# A nanobody against a HEPN domain-containing protein

Our target was a HEPN domain-containing protein.

Target sequence: MGKELALAEIEIAEEKLEAFLDDRKAKRWANATVNLYFALEHAVKALLASVGIEPKSHEGVKIMFSMHFIKSGAVSPKIGRYLGNLYDRRTTAEYSPLRRSEFTEEEVKAYSEWVKEALLEILPLLNKNKVPADKIKYLIEKI

Starting nanobody sequence: QVQLVESGGGLVQPGRSLRLSCAASGYTIRFRIPAWYRQAPGKQRELVASIGVGGNTEYADSVKGRFTISRDNGKNTVYLQMNSLKPEDTAVYYCNVEPKGYWGQGTQVTVSS

All structures and binding outcomes here were predicted by computation, and none was measured.

## Around target R81, N85 and W114

We began with V53S in the binder's CDR2, numbering sequentially along each chain, and the predicted effect was negative. In the parent, meaning the best design so far, V53 lay against target W114 and made a backbone hydrogen bond to target N85. With serine, the nanobody could not be placed reliably. Serine offers the same backbone, so the loss of valine's nonpolar bulk was the likelier cause.

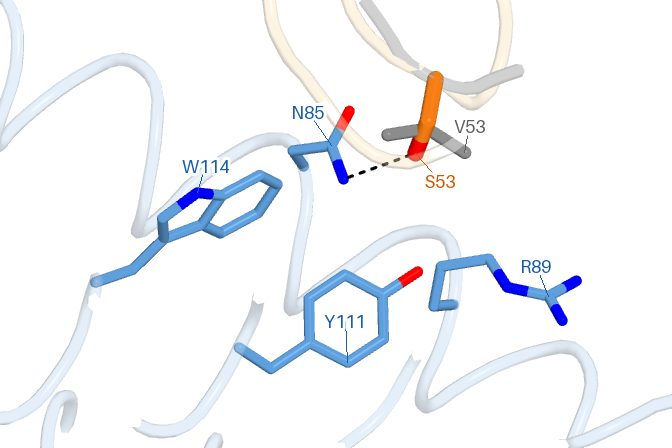
V53S beside target N85, R89, Y111 and W114, with the old side chain gray, the new one orange and the target's residues blue. The close-ups each come from a single predicted structure, whose polar contacts are dashed; the discussion ignores those that don't recur across predictions.

S50Q, also in CDR2, was predicted to impair binding. The binder's small serine had only grazed target R81, and the glutamine variant had no well-defined position on the target. Perhaps a longer side chain crowded that arginine.

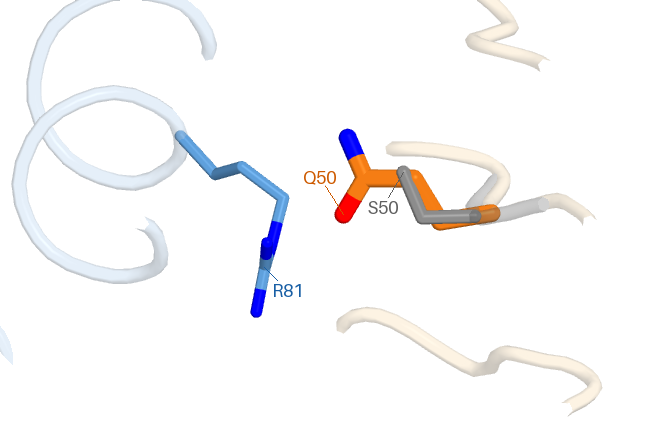
S50Q shown with target R81.

In CDR1, I33G made the nanobody less likely to bind, by the model. Binder I33 had nestled against target R81, Y82 and W114, and without it the docking became uncertain. Glycine has no side chain, so it presumably left that largely aromatic patch uncovered.

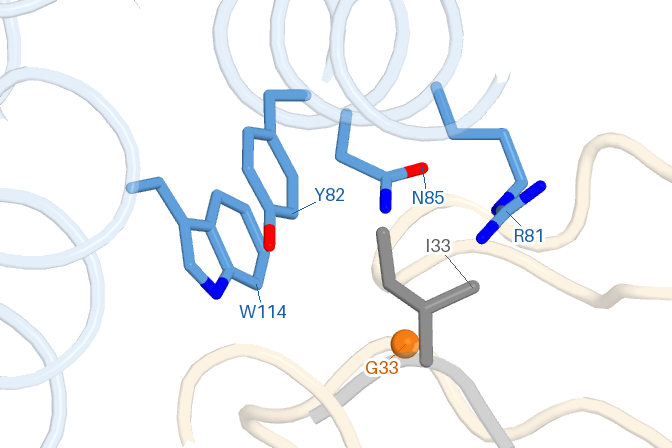
I33G among target R81, Y82, N85 and W114.

The next round tried I33R, and its predicted effect was negative too. No dependable arrangement of the complex emerged. Arginine supplied bulk, but it would also have brought a positive charge next to target R81. Together, the two substitutions suggested that this site needed nonpolar packing, and the starting design remained the parent.

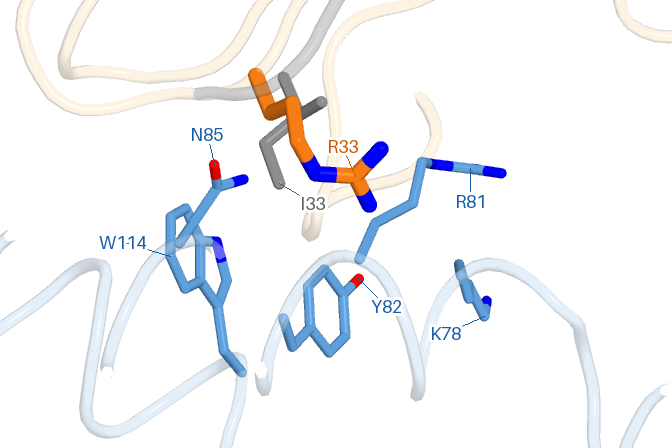
I33R with target K78, R81, Y82, N85 and W114.

## CDR1 opposite target E106

T28R was predicted to improve binding. The binder's threonine had scarcely reached target E106, whereas arginine lay along it and formed a salt bridge. A long, positively charged side chain plausibly suited this acidic spot, and the variant became the parent.

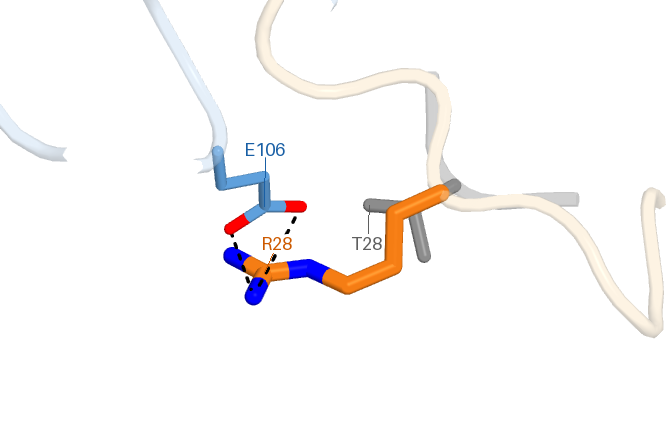
T28R opposite target E106.

Changing that residue again, with R28Y, had a negative predicted effect. Binder R28 had both packed and paired with target E106, while the tyrosine variant gave no trustworthy complex. Tyrosine is large but uncharged, which suggested that size alone had not been arginine's advantage. R28 stayed.

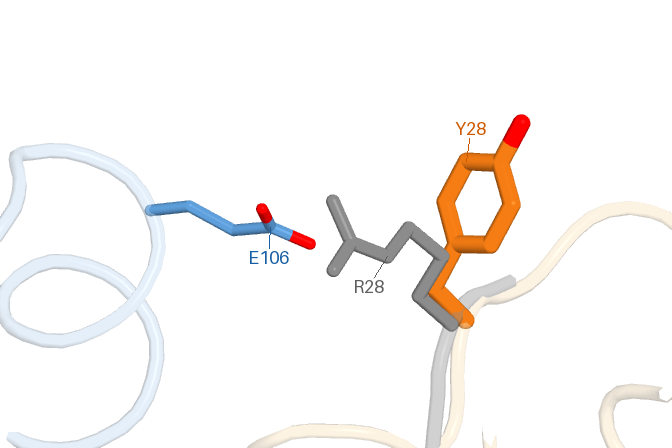
R28Y next to target E106.

## CDR2 along target R81, N85 and D88

With S50Y, the model made binding less likely. Where the binder's serine had lightly brushed target R81, tyrosine left the nanobody's placement in doubt. As with glutamine, there may have been too little room, and serine was kept.

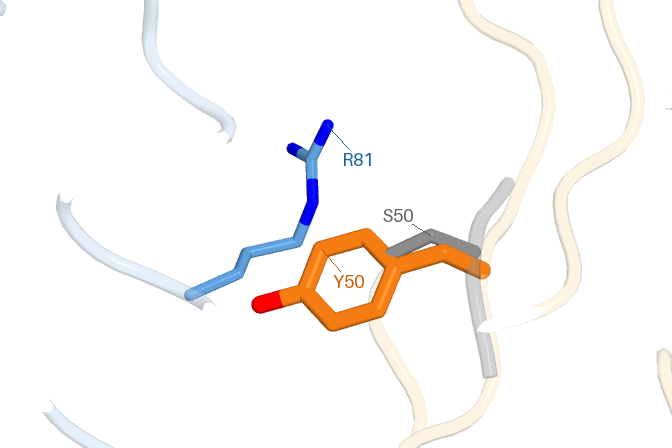
S50Y beside target R81.

For N56L, further along CDR2, the predicted effect was positive. The binder's asparagine had made only glancing contact with target N85, and leucine settled against it. Even a polar residue offers a surface for packing, and leucine apparently covered this one better. L56 was carried forward.

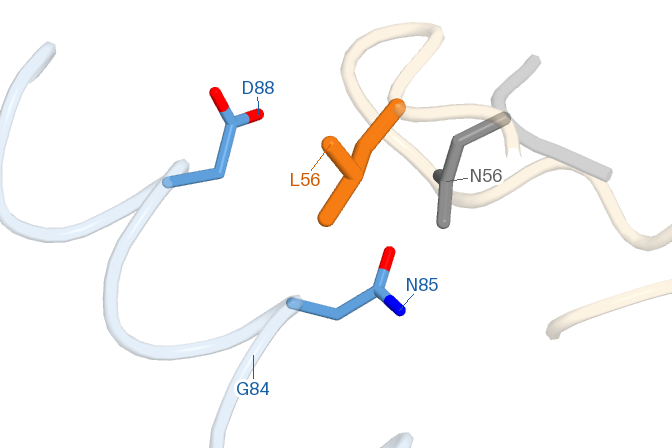
N56L with target G84, N85 and D88.

L56I followed and was predicted to improve binding further. Leucine had leaned on target N85, while isoleucine rested on target D88, about a helical turn away. These side chains have the same atoms and differ in their branching, so the gain probably came from shape. The new parent carried R28 and I56.

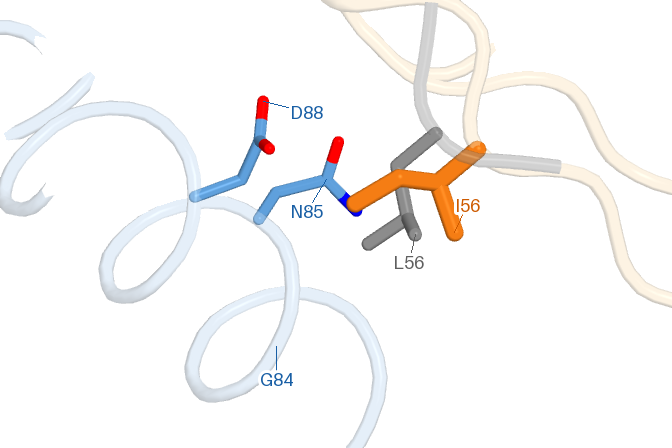
L56I along target G84, N85 and D88.

## The loops facing the target helices

Back in CDR1, R32I had a strongly negative predicted effect. Binder R32 had packed against target A110 and formed a salt bridge with target E113, but isoleucine kept no consistent contact with the target. It seemed to lack the reach and charge that this parent used, so arginine remained.

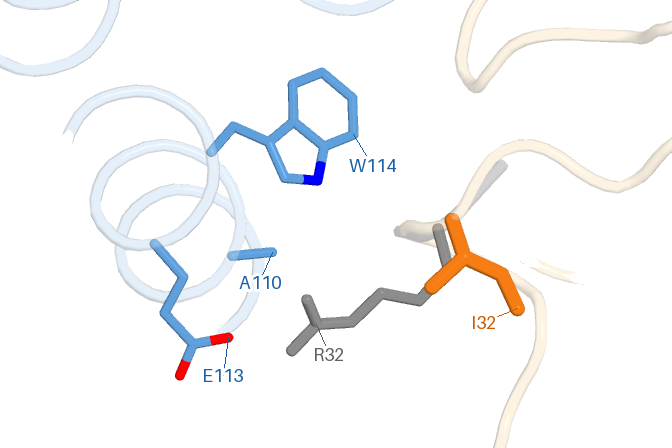
R32I near target A110, E113 and W114.

By the model, G52Q in CDR2 left the nanobody far less likely to bind. The binder's glycine had sat just within reach of target N85, and with glutamine no convincing binding geometry appeared. Glycine may have allowed a close approach or a particular loop shape, though its sparse contact could not tell us which.

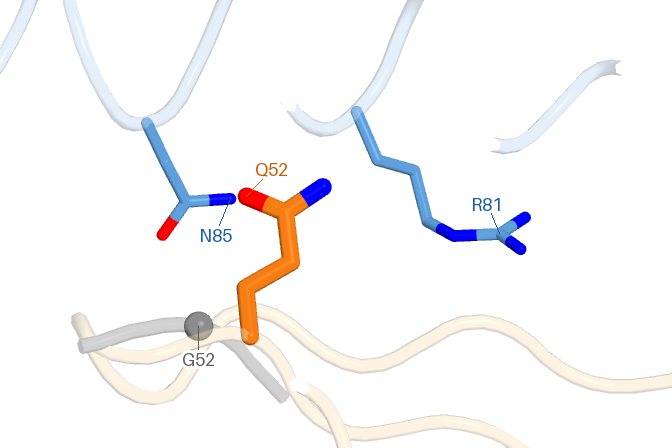
G52Q with target R81 and N85.

E98M, in CDR3, was predicted to impair binding severely. In this parent, binder E98 hydrogen-bonded to target Y82 and packed against it. Methionine lay against target K78 and R81 instead, and binder R32 lost its packing on target A110. The new packing apparently could not replace a hydrogen-bonding, negatively charged group in these basic surroundings.

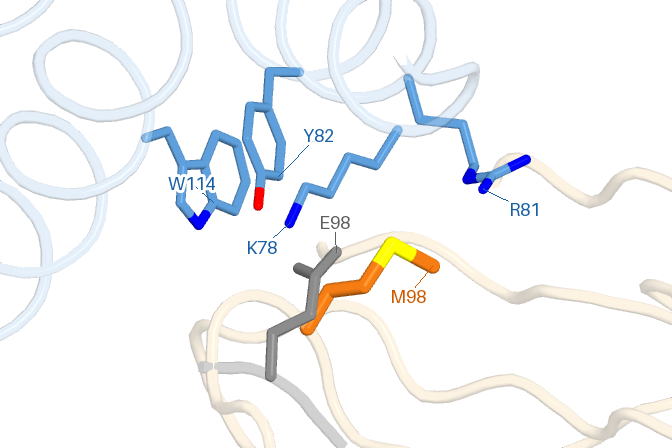
E98M among target K78, R81, Y82 and W114.

The predicted effect of E58D, in CDR2, was negative. Binder E58 had formed a salt bridge with target R81, whereas aspartate made no lasting contact. The charge was the same, but the side chain was a carbon shorter and probably fell short of its partner. The parent was unchanged.

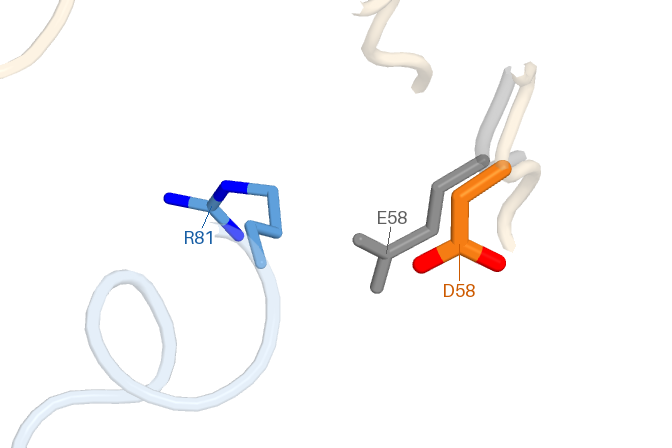
E58D opposite target R81.

F31L, in CDR1, made binding more likely, by the model. Phenylalanine had rested on target E106 and E107, and leucine kept those contacts while adding target A110. Its neighbours changed too. Binder R30 took over the salt bridge to target E106 from binder R28, and binder R32 lost its contacts with target A110 and E113. The smaller residue may have let the loop seat differently, so the benefit need not have come from leucine's own contacts alone. L31 joined R28 and I56 in the parent.

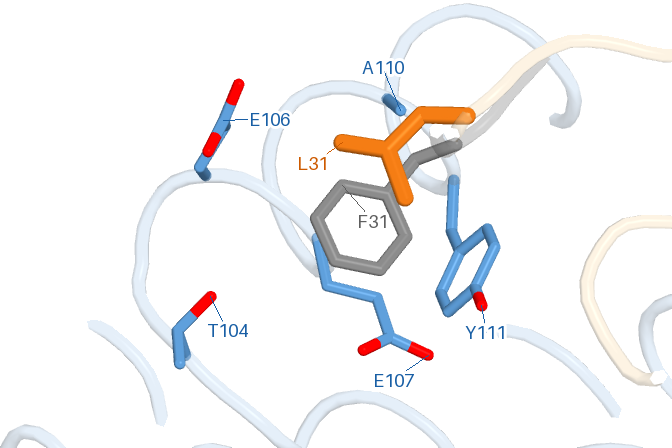
F31L with target T104, E106, E107, A110 and Y111.

## CDR2 and CDR3 around the target's aromatic patch

V53S came up again on this new parent, and it was predicted to impair binding greatly. Binder V53 still had its backbone hydrogen bond to target N85 and its packing against target W114, and serine again left the complex poorly defined. The gains elsewhere had apparently not made valine dispensable.

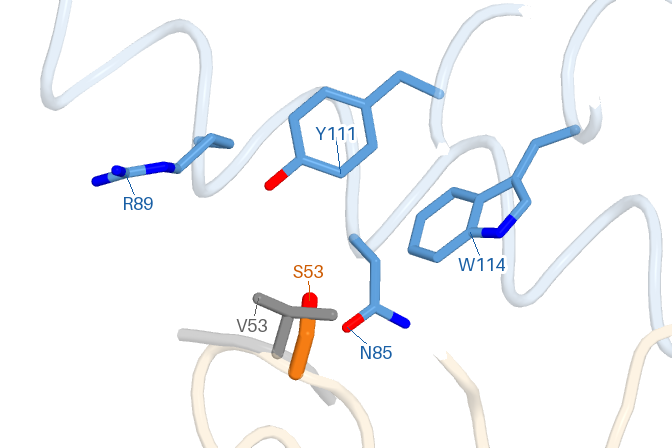
V53S shown with target N85, R89, Y111 and W114.

In CDR3, P99T carried a large negative predicted effect. Proline and threonine both merely skimmed target Y82, W114 and E117, while neighbouring binder E98 shifted its packing from target K78 to R81. Those contacts did not explain so large a drop. Proline's rigidity may have helped to hold the loop in shape.

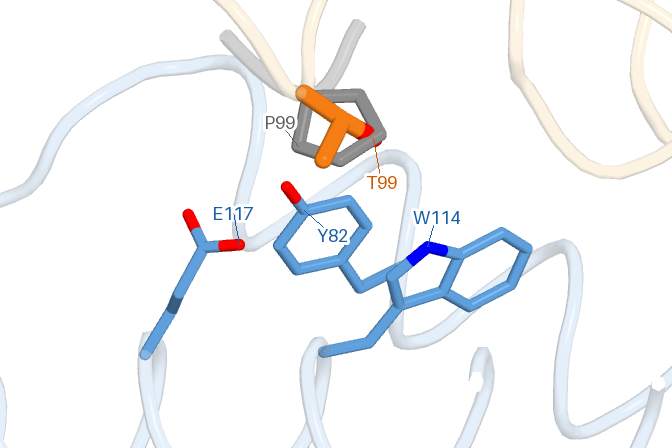
P99T near target Y82, W114 and E117.

G54S, in CDR2, made the design much less likely to bind, according to the model. The binder's glycine had been in marginal contact with target D88, and the serine variant could not be positioned with confidence. Glycine can adopt backbone angles that strain other residues, and this turn may have depended on that freedom.

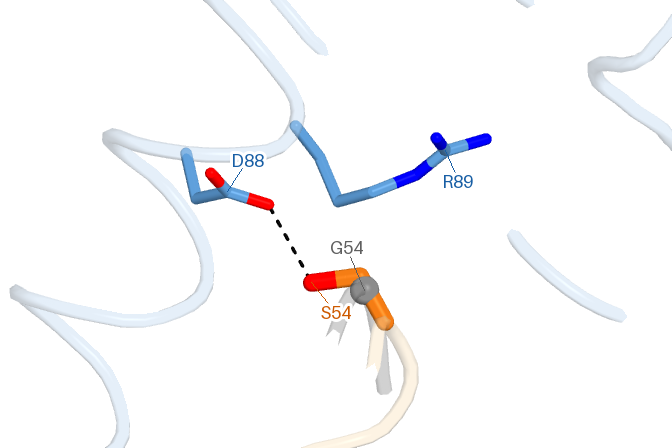
G54S beside target D88 and R89.

S50P was predicted to impair binding sharply, and the parent was retained. Proline pressed against target R81, which the binder's serine had hardly met, so closer contact was no guarantee of improvement. Proline restricts the backbone and lacks an amide hydrogen, which may have disturbed the strand. Like glutamine and tyrosine, it pointed to a site best served by a small residue that left the local structure alone.

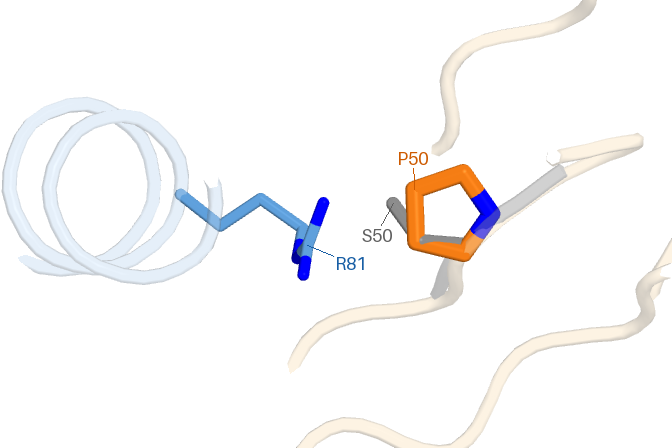
S50P next to target R81.

## The interface as a whole

The best design overall was T28R+F31L+N56I, with the isoleucine reached by way of leucine. By the model, it was far more likely to bind than the starting nanobody, although confidence in its interface was only moderate.

Final sequence: QVQLVESGGGLVQPGRSLRLSCAASGYRIRLRIPAWYRQAPGKQRELVASIGVGGITEYADSVKGRFTISRDNGKNTVYLQMNSLKPEDTAVYYCNVEPKGYWGQGTQVTVSS

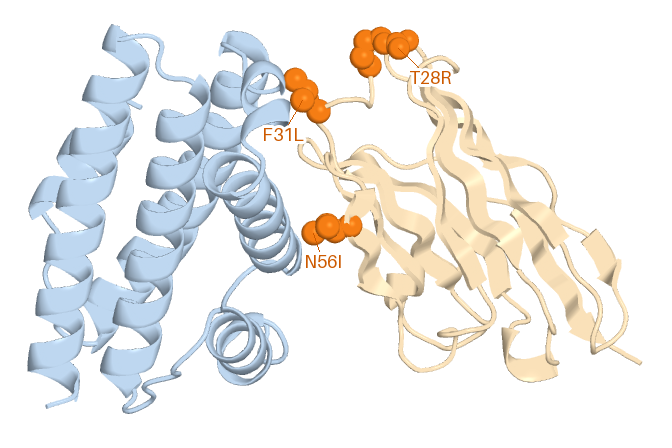
The whole final complex, with the target pale blue, the binder pale orange and the side chains changed by T28R+F31L+N56I as orange spheres.

So what did this target want from a binder? On its helices, the predictions favored medium-sized, branched, nonpolar side chains. In the final design, binder I33 covered target R81, Y82, N85 and W114, while binder V53 met target W114 and made a backbone hydrogen bond to target N85. Binder I56 rested on target N85 and D88, and binder L31 on target E106, E107 and A110.

Around that packing, the predictions favored complementary charges with enough reach. Target R81 took a salt bridge from binder E98, which also lay against target K78, and a hydrogen bond from Y37 in the binder's framework. Target E106 paired with a CDR1 arginine, ultimately R30. Arginine at binder positions 28 and 32 and glutamate at 58 were also preferred when tested, although their salt bridges were not among the final contacts.

The predictions disfavored stripping nonpolar bulk from binder positions 33 and 53, putting a positive charge at 33, removing the charges at 28, 32 and 98, and shortening the acid at 58. They also argued against replacing binder S50, G52, G54 or P99. Those residues made little contact with the target, yet every substitution tried there was predicted to impair binding.